Designing a nanobody against a Tenacibaculum NlpE-like protein

Our target was an NlpE-like protein from Tenacibaculum, possibly a single domain of it. The site was a stretch of beta strands and adjoining loops, where aromatic and aliphatic side chains lay among polar ones. Every structure and every effect on binding here came from computational prediction, and none was measured.

The target sequence was: MRKITLVLFLFTTVFSSIAQNREGSLFYSTVEKTDSIYKANVDIYEVGKIEYIQIQLVDENKNELASEMAQLINREGKYFLSFKNTEKPVYPENIELTLKNEYNEINYPQINIKLYDASLRILDYSQTVFY

The starting nanobody was: EVQLVESGGGLVQAGGSLRLSCAASGFTLSNYPMTWYRQAPGKEREWVAAIPTEFPGTYADSVKGRFTISRDNSKNTVYLQMNSLKPEDTAVYYCNVIDPSSAWPNIQYWGQGTQVTVSS

This is the structural model for those sequences.
């Protein structure tokens, strides 16, 4: 899964600071980095008031380098994800978000996944740092 | 420095219309979701409308169908068009931005507000 996490497991040392600092309580997420692309898989336990999902790339100085927002749409119990001008049916347990990094030489990039309600209040979030 | 300045409030008769403006400086509005709140005397601040970066606006039930949120990126300004105004819409209206670039916690900025008074 996470290449950094797998390396830590093989060495039996626990470096939680290189995996992530906080996991969400309403969802589980994994983030993989391949070349310039970050791919998140998001598993939402209960949709509740969740309306938007943001994937955000931040550098070590907390500057936002890239961000994309998706809307989770509920139509009578069926869910659709509006993301990058495309709407597709989804299961809340398996939402994919991608974010392209167009910057070179980013130190300690961090991916934030944030969940928002309709008023744009944050309901939950997670952070994944790549070393 | 981030600043938000609301304008366009005033006194209007019930059934009338007003357009509020929220001019932003210190950041590029098009990159951030924007929200309108209102607060009547003696009441808690309540959400009115929100406009995400690439999605249609959302509205509180009490204003849906009567209010429209929009943005003009060339003027770095968000608008709240208020139609069919009722005395219950009387309040100070605030715009708000949540800085999505903050990794933790989200930083919010508020304007000073503009008074809307709807007479019966």
């Amino acid at each position: 899964m996470r290449k950094i996490t797998l390396v830590l497991f093989l060495f039996t040392t626990v470096f939680s600071s290189i995996a992530q600092n906080r996991e969400g309580s309403l969802f589980y997420s994994t983030v993989e980095k391949t070349d310039s692309i970050y791919k998140a898989n998001v598993d939402i336990y209960e949709v509740g008031k969740i309306e938007y999902i943001q994937i955000q790339l931040v550098d070590e100085n907390k500057n936002e380098l890239a961000s994309e927002m998706a809307q989770l749409i509920n139509r009578e119990g069926k869910y659709f994800l509006s993301f990058k001008n495309t709407e597709k049916p989804v299961y809340p347990e398996n939402i994919e978000l991608t974010l392209k990094n167009e910057y070179n030489e980013i130190n300690y990039p961090q991916i934030n996944i944030k969940l928002y309600d309709a008023s744009l209040r944050i309901l939950d979030y997670s952070q994944t740092v790549f070393y | 420095e981030v600043q938000l300045v609301e304008s366009g409030g005033g006194l209007v008769q019930a059934g009338g219309s007003l357009r509020l403006s929220c001019a932003a400086s210190g950041f590029t509005l098009s990159n951030y979701p924007m929200t309108w709140y209102r607060q009547a005397p003696g009441k808690e601040r309540e959400w009115v409308a929100a406009i995400p970066t690439e999605f249609p606006g959302t509205y509180a039930d009490s204003v849906k169908g009567r209010f429209t949120i929009s943005r003009d990126n060339s003027k770095n300004t968000v608008y709240l068009q208020m139609n069919s105004l009722k005395p219950e819409d009387t309040a100070v209206y605030y715009c708000n931005v949540i800085d999505p670039s903050s990794a933790w916690p989200n930083i919010q900025y508020w304007g000073q507000g503009t008074q809307v008074t709807v007479s019966s």

In the starting model, the binder's P33 in CDR1, A50 in CDR2 and I98 in CDR3 gathered around target L120, with framework W47 against target A118 and S119. CDR2 also covered a patch around target Y52 and M69, while CDR3 made hydrogen bonds to target Q56 and K114.

(1) We begin with F55V in CDR2, which ranked about level with the start. The phenylalanine had lain across target Y52, M69, A70, Q71 and S82, and the smaller valine reached only Y52 and A70. New contacts may have compensated: binder P52 met target M69, binder T35 met target L120, and the backbone of binder P56 hydrogen-bonded to target Y52. The replacement was not kept.

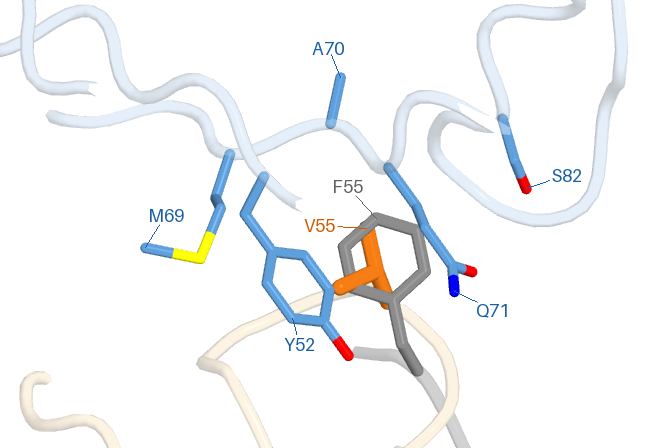
F55V, with the old side chain in gray, the new one in orange, and target Y52, M69, A70, Q71 and S82 in blue. Each close-up shows one of several predicted models, with close polar atoms joined by dashes; some don't hold up in repeat predictions, and the text doesn't count them.

(2) M34W, in CDR1, left the ranking essentially unchanged. Methionine had only grazed target L120, and tryptophan found no lasting partner, although binder P52 now touched that leucine. Position 34 usually faces a nanobody's core, which may be why the interface responded so little. Methionine stayed.

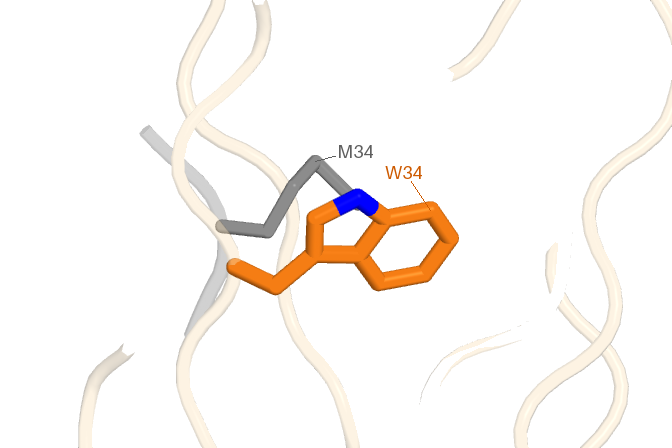
M34W, with no target residue near enough to draw.

(3) The CDR3 pair I98W/W104F ranked lower than the start. Binder I98 had rested on target L120, and W104 on target Y125, but the variant could not be placed reliably. Crowding at 98 and a smaller ring at 104 were both plausible causes, and neither was tested alone.

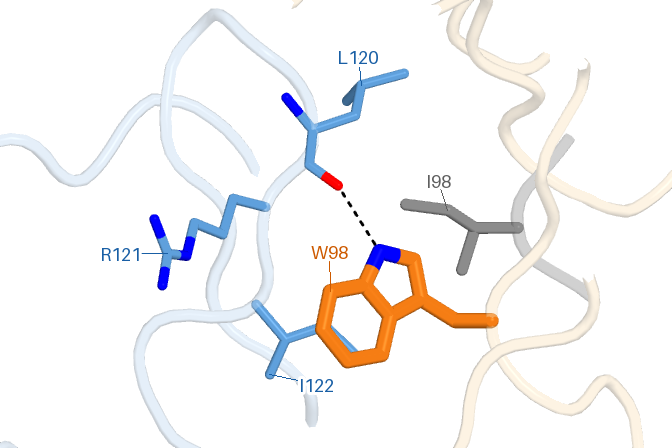
I98W beside target L120, R121 and I122.

(4) F55R, in CDR2, was expected to hurt binding relative to the start. It put a flexible, charged side chain where a ring had covered target Y52, M69 and A70. That largely nonpolar patch may suit a charge poorly, though the model gave no dependable arrangement to inspect.

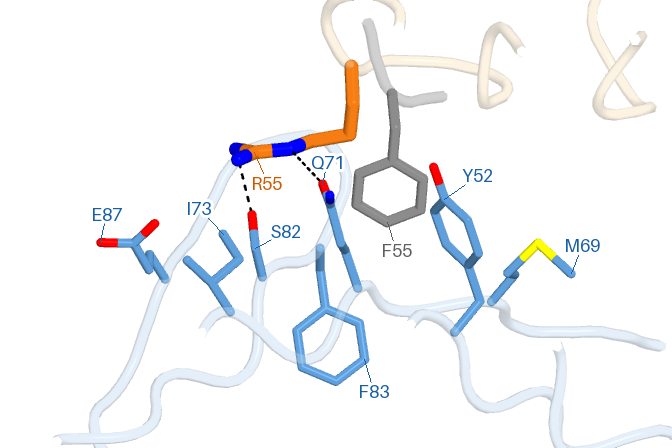
F55R among target residues including Y52, M69, Q71 and S82.

(5) By the score, I98F/S101N in CDR3 was inferior to the start. The original residues had touched target L120 and E64, respectively, and the new complex was too uncertain to interpret. Suspicion again fell on an aromatic ring at 98, but the asparagine could also have been responsible.

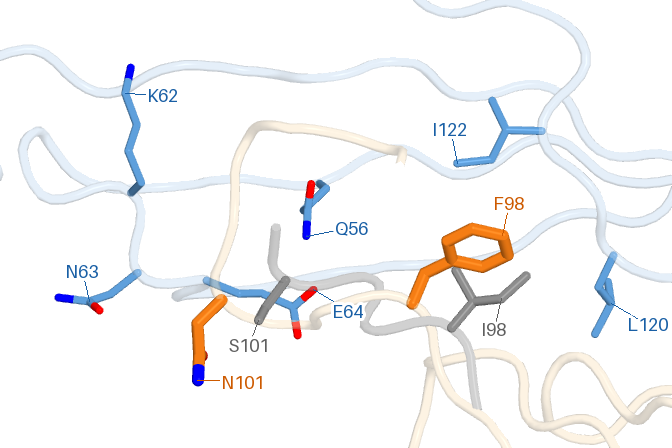
I98F/S101N with target residues including Q56, E64, L120 and I122.

(6) P56F/I98F, spanning CDR2 and CDR3, also ranked below the start. Binder P56 had just brushed target Y52 while I98 leaned on target L120, and no trustworthy binding mode emerged once both changed. Every variant with an aromatic at 98 had fared poorly, suggesting limited room there, although each carried a second replacement.

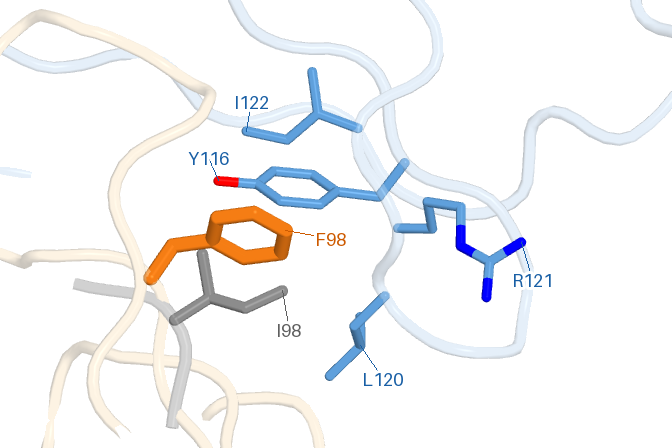
I98F near target Y116, L120, R121 and I122.

(7) P100L, in CDR3, ranked far higher than the start and became the best design so far. Proline had made backbone hydrogen bonds to target Q56 and K114. Leucine's backbone bonded to target Q54 and Q56, and its side chain settled against target M69 and Y116. The backbones of binder S101 and A103 gained bonds to target Q56 and K114, respectively, and binder Y37 bonded to target R121, while binder A50 eased off target L120. Leucine probably offered two things: a longer hydrophobic side chain, and a freer backbone with the amide hydrogen that proline lacks.

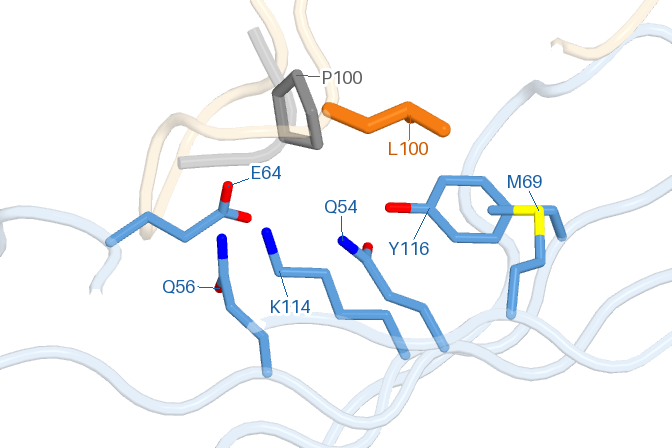
P100L with target Q54, Q56, E64, M69, K114 and Y116.

(8) A50D/L100Y ranked far lower than this new best design. In CDR2, A50 had sat just off target A118, S119 and L120, while L100 in CDR3 had engaged target M69 and Y116. The variant had no reliable placement. A buried charge at 50, an oversized ring at 100, or both might have disrupted the fit.

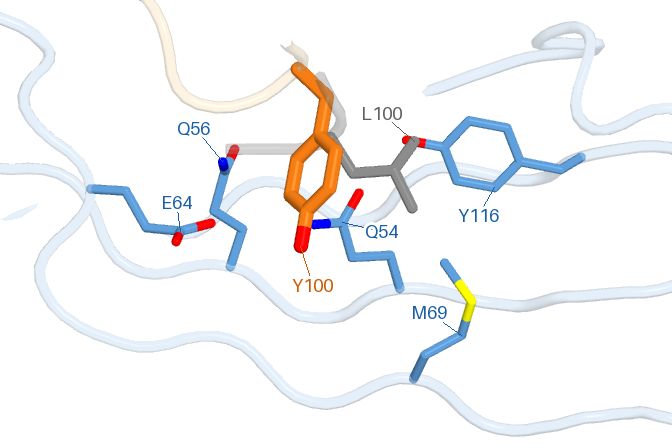
L100Y, laid onto the earlier design's pose, with target Q54, Q56, E64, M69 and Y116.

(9) With P56M in CDR2, the design was inferior by the score to the best so far. Like proline, methionine only skimmed target Y52 and Q71, so in this loop its length bought no direct packing. Binder A50 regained target L120 and binder T58 met target E51 and Y52, while the bond from binder Y37 to target R121 disappeared. These mixed changes did not clearly explain the drop.

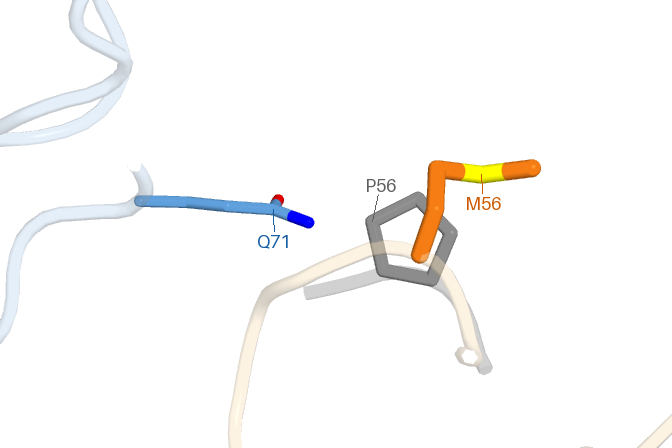
P56M next to target Q71.

(10) P52Y, also in CDR2, was expected to hurt. The binder's proline had rested against the target's own Y52, whereas the new tyrosine lay on target M69. Binder T58 gained packing with target E51 and A118, and binder Y37 lost its bond to target R121. A compact, rigid proline may have supported this loop better than a bulky ring.

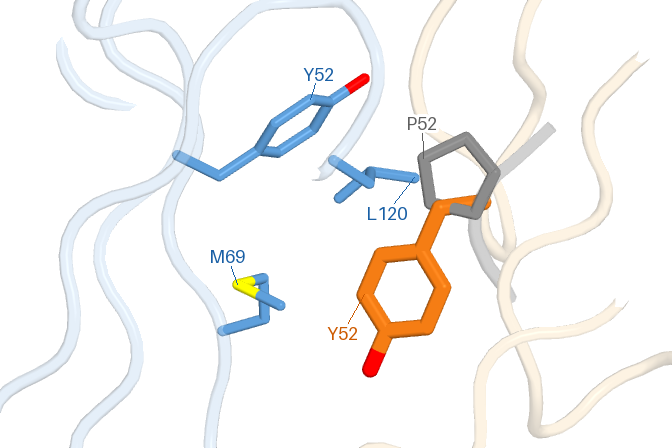
Binder replacement P52Y with target Y52, M69 and L120.

(11) A50L, in CDR2, ranked neither higher nor lower to any clear degree. Leucine reached target Y52 and L120, where alanine had made only glancing contact with the target, but binder Y37 again let go of target R121. There seemed to be room for a larger nonpolar residue without any reward for it, and alanine remained.

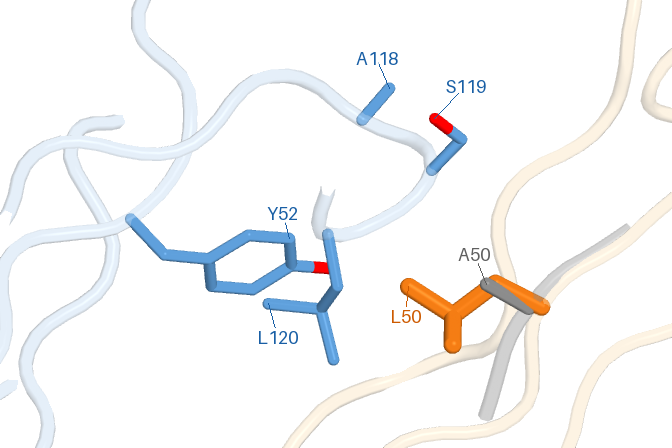
A50L with target Y52, A118, S119 and L120.

(12) F55R, now on the design carrying L100, was far inferior by the score. Arginine hydrogen-bonded to the backbone of target M69 and S82 and touched target F83, giving up phenylalanine's broad contact with the patch around target Y52. The new bonds apparently could not repay the lost packing and the cost of drawing a charge out of water.

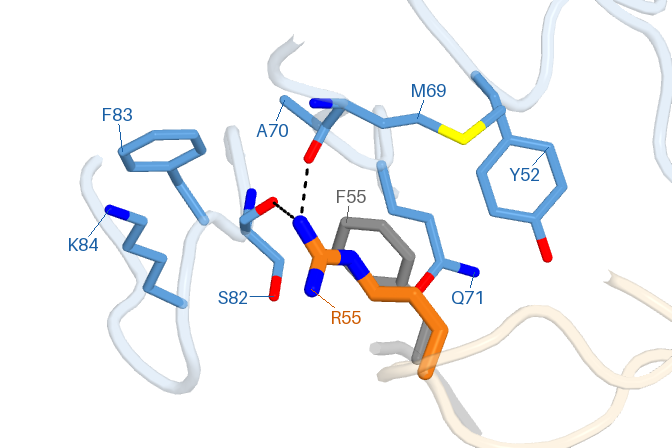
F55R with target residues including Y52, M69, S82 and F83.

(13) T35Y, in CDR1, was expected to hurt greatly. Threonine had sat at the very edge of contact with target S119, and with tyrosine the binder's position became uncertain. The likely reading was that a large ring did not fit so close to this target loop.

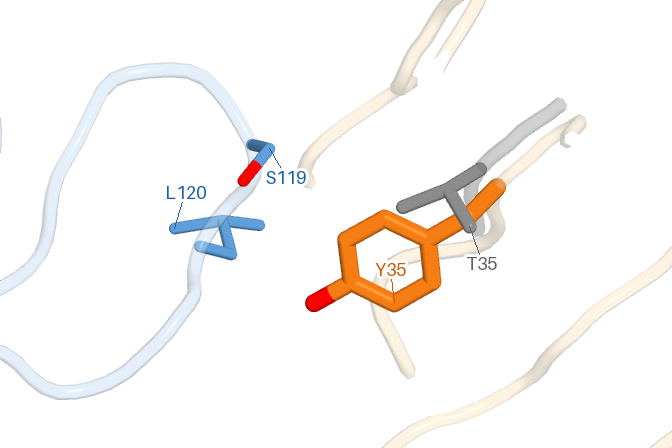
T35Y beside target S119 and L120.

(14) The CDR2 pair P52L/F55Y ranked lower than the best design so far. Leucine kept proline's contact with target Y52 and added target M69. Tyrosine kept all of phenylalanine's partners and added hydrogen bonds to the backbone of target M69 and S82, though binder Y37 lost target R121. The richer local contacts did not account for the result, and neither replacement could be blamed alone.

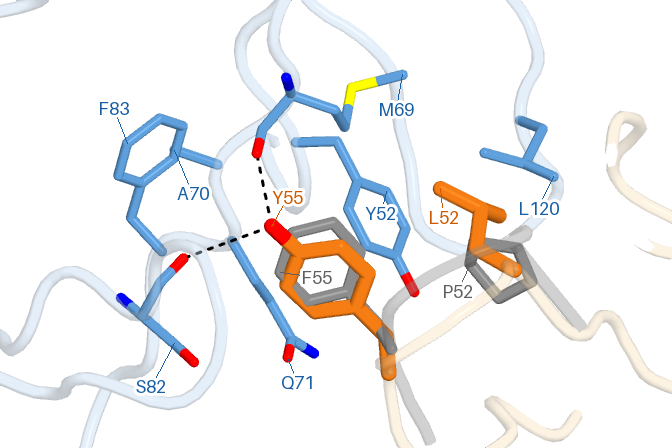
P52L/F55Y with target residues including Y52, M69, S82 and L120.

(15) G57S, in CDR2, was superior by the score and was carried forward with L100. Neither glycine nor serine held a steady contact with the target. Elsewhere, binder N106 came against target I122, and binder E54 no longer sat near the like charge of target E68. Binder P52 lost target Y52, and binder Y37 lost target R121, so that bond looked dispensable. Serine may have acted indirectly, restricting the loop and easing the repulsion, although the same charges had also separated in lower-ranked variants.

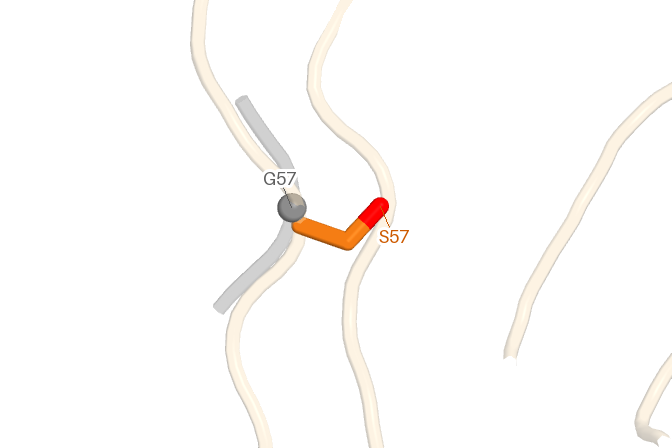
G57S, with no target residue within drawing distance.

(16) T58S, next along CDR2, made no appreciable difference against the updated best design. Serine preserved the hydrogen bond to the backbone of target A118 but lost threonine's packing there, and binder N106 slipped off target I122. The shared hydroxyl seemed to be the useful part. This variant was not adopted.

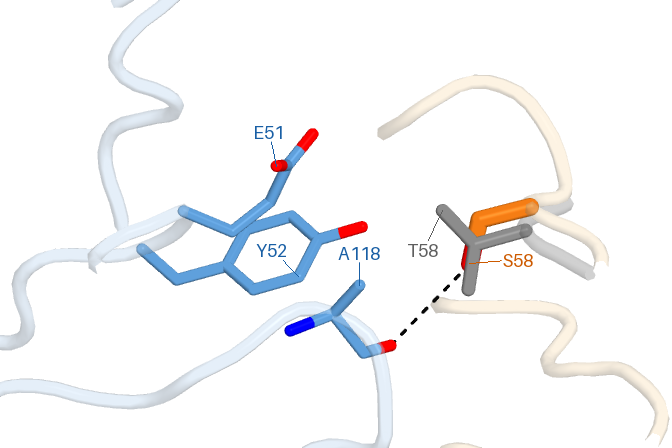
T58S with target E51, Y52 and A118.

(17) P56M/T58S ranked higher than the best design so far, and both replacements were kept. Where proline had hardly reached the target, methionine spread over target Y52, M69, A70 and Q71. Binder S58 retained the bond to target A118, nestled against target E51, Y52 and A118, and bonded to that tyrosine through both backbone and side chain. Binder F55 withdrew from target Y52, M69 and A70, while binder A50 and P52 closed on target L120, and P52 also recovered target Y52. P56M had ranked lower before S57 arrived, and T58S alone had been neutral, so methionine probably needed one or both neighboring serines to reach the patch.

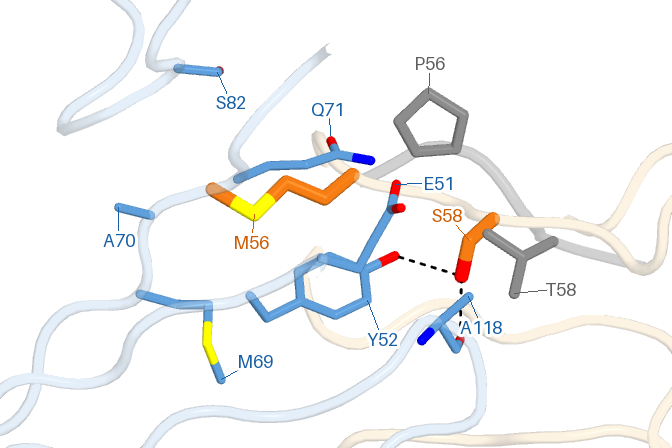
P56M/T58S with target E51, Y52, M69, A70, Q71, S82 and A118.

The best design overall was therefore P56M/G57S/T58S/P100L, which ranked far higher than the start and had a confidently predicted interface.

Its sequence was: EVQLVESGGGLVQAGGSLRLSCAASGFTLSNYPMTWYRQAPGKEREWVAAIPTEFMSSYADSVKGRFTISRDNSKNTVYLQMNSLKPEDTAVYYCNVIDLSSAWPNIQYWGQGTQVTVSS

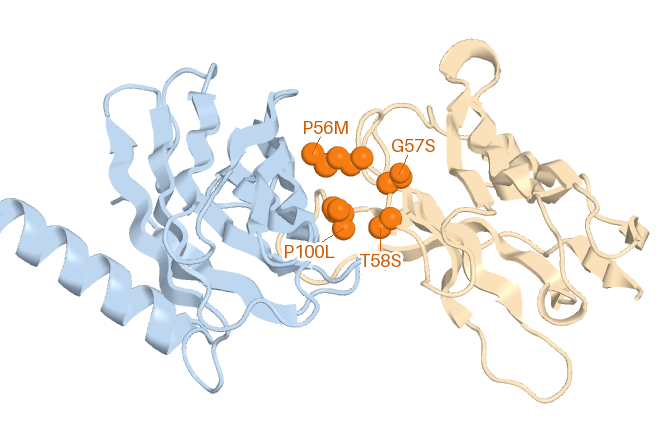
The whole final complex, with the target in pale blue, the binder in pale orange, and the side chains changed by P56M/G57S/T58S/P100L as orange spheres.

So what did this target want from a binder? In CDR3, the predictions favored leucine at 100 against target Y116, with the backbone of binder residues 100 to 103 hydrogen-bonding to target Q54, Q56 and K114. In CDR2, they favored nonpolar cover for the patch around target Y52 and M69, supplied first by F55 and finally by M56 alongside serines at 57 and 58. The binder's compact, nonpolar A50, P52 and I98 surrounded target L120, while its W47 lay on target A118 and S119 and its W104 on target I122 and Y125.

The predictions argued against arginine at binder position 55 and tyrosine at 35 or 52. Aromatics at 98, aspartate at 50 and tyrosine at 100 also looked best avoided, though less certainly, because they appeared only in paired replacements.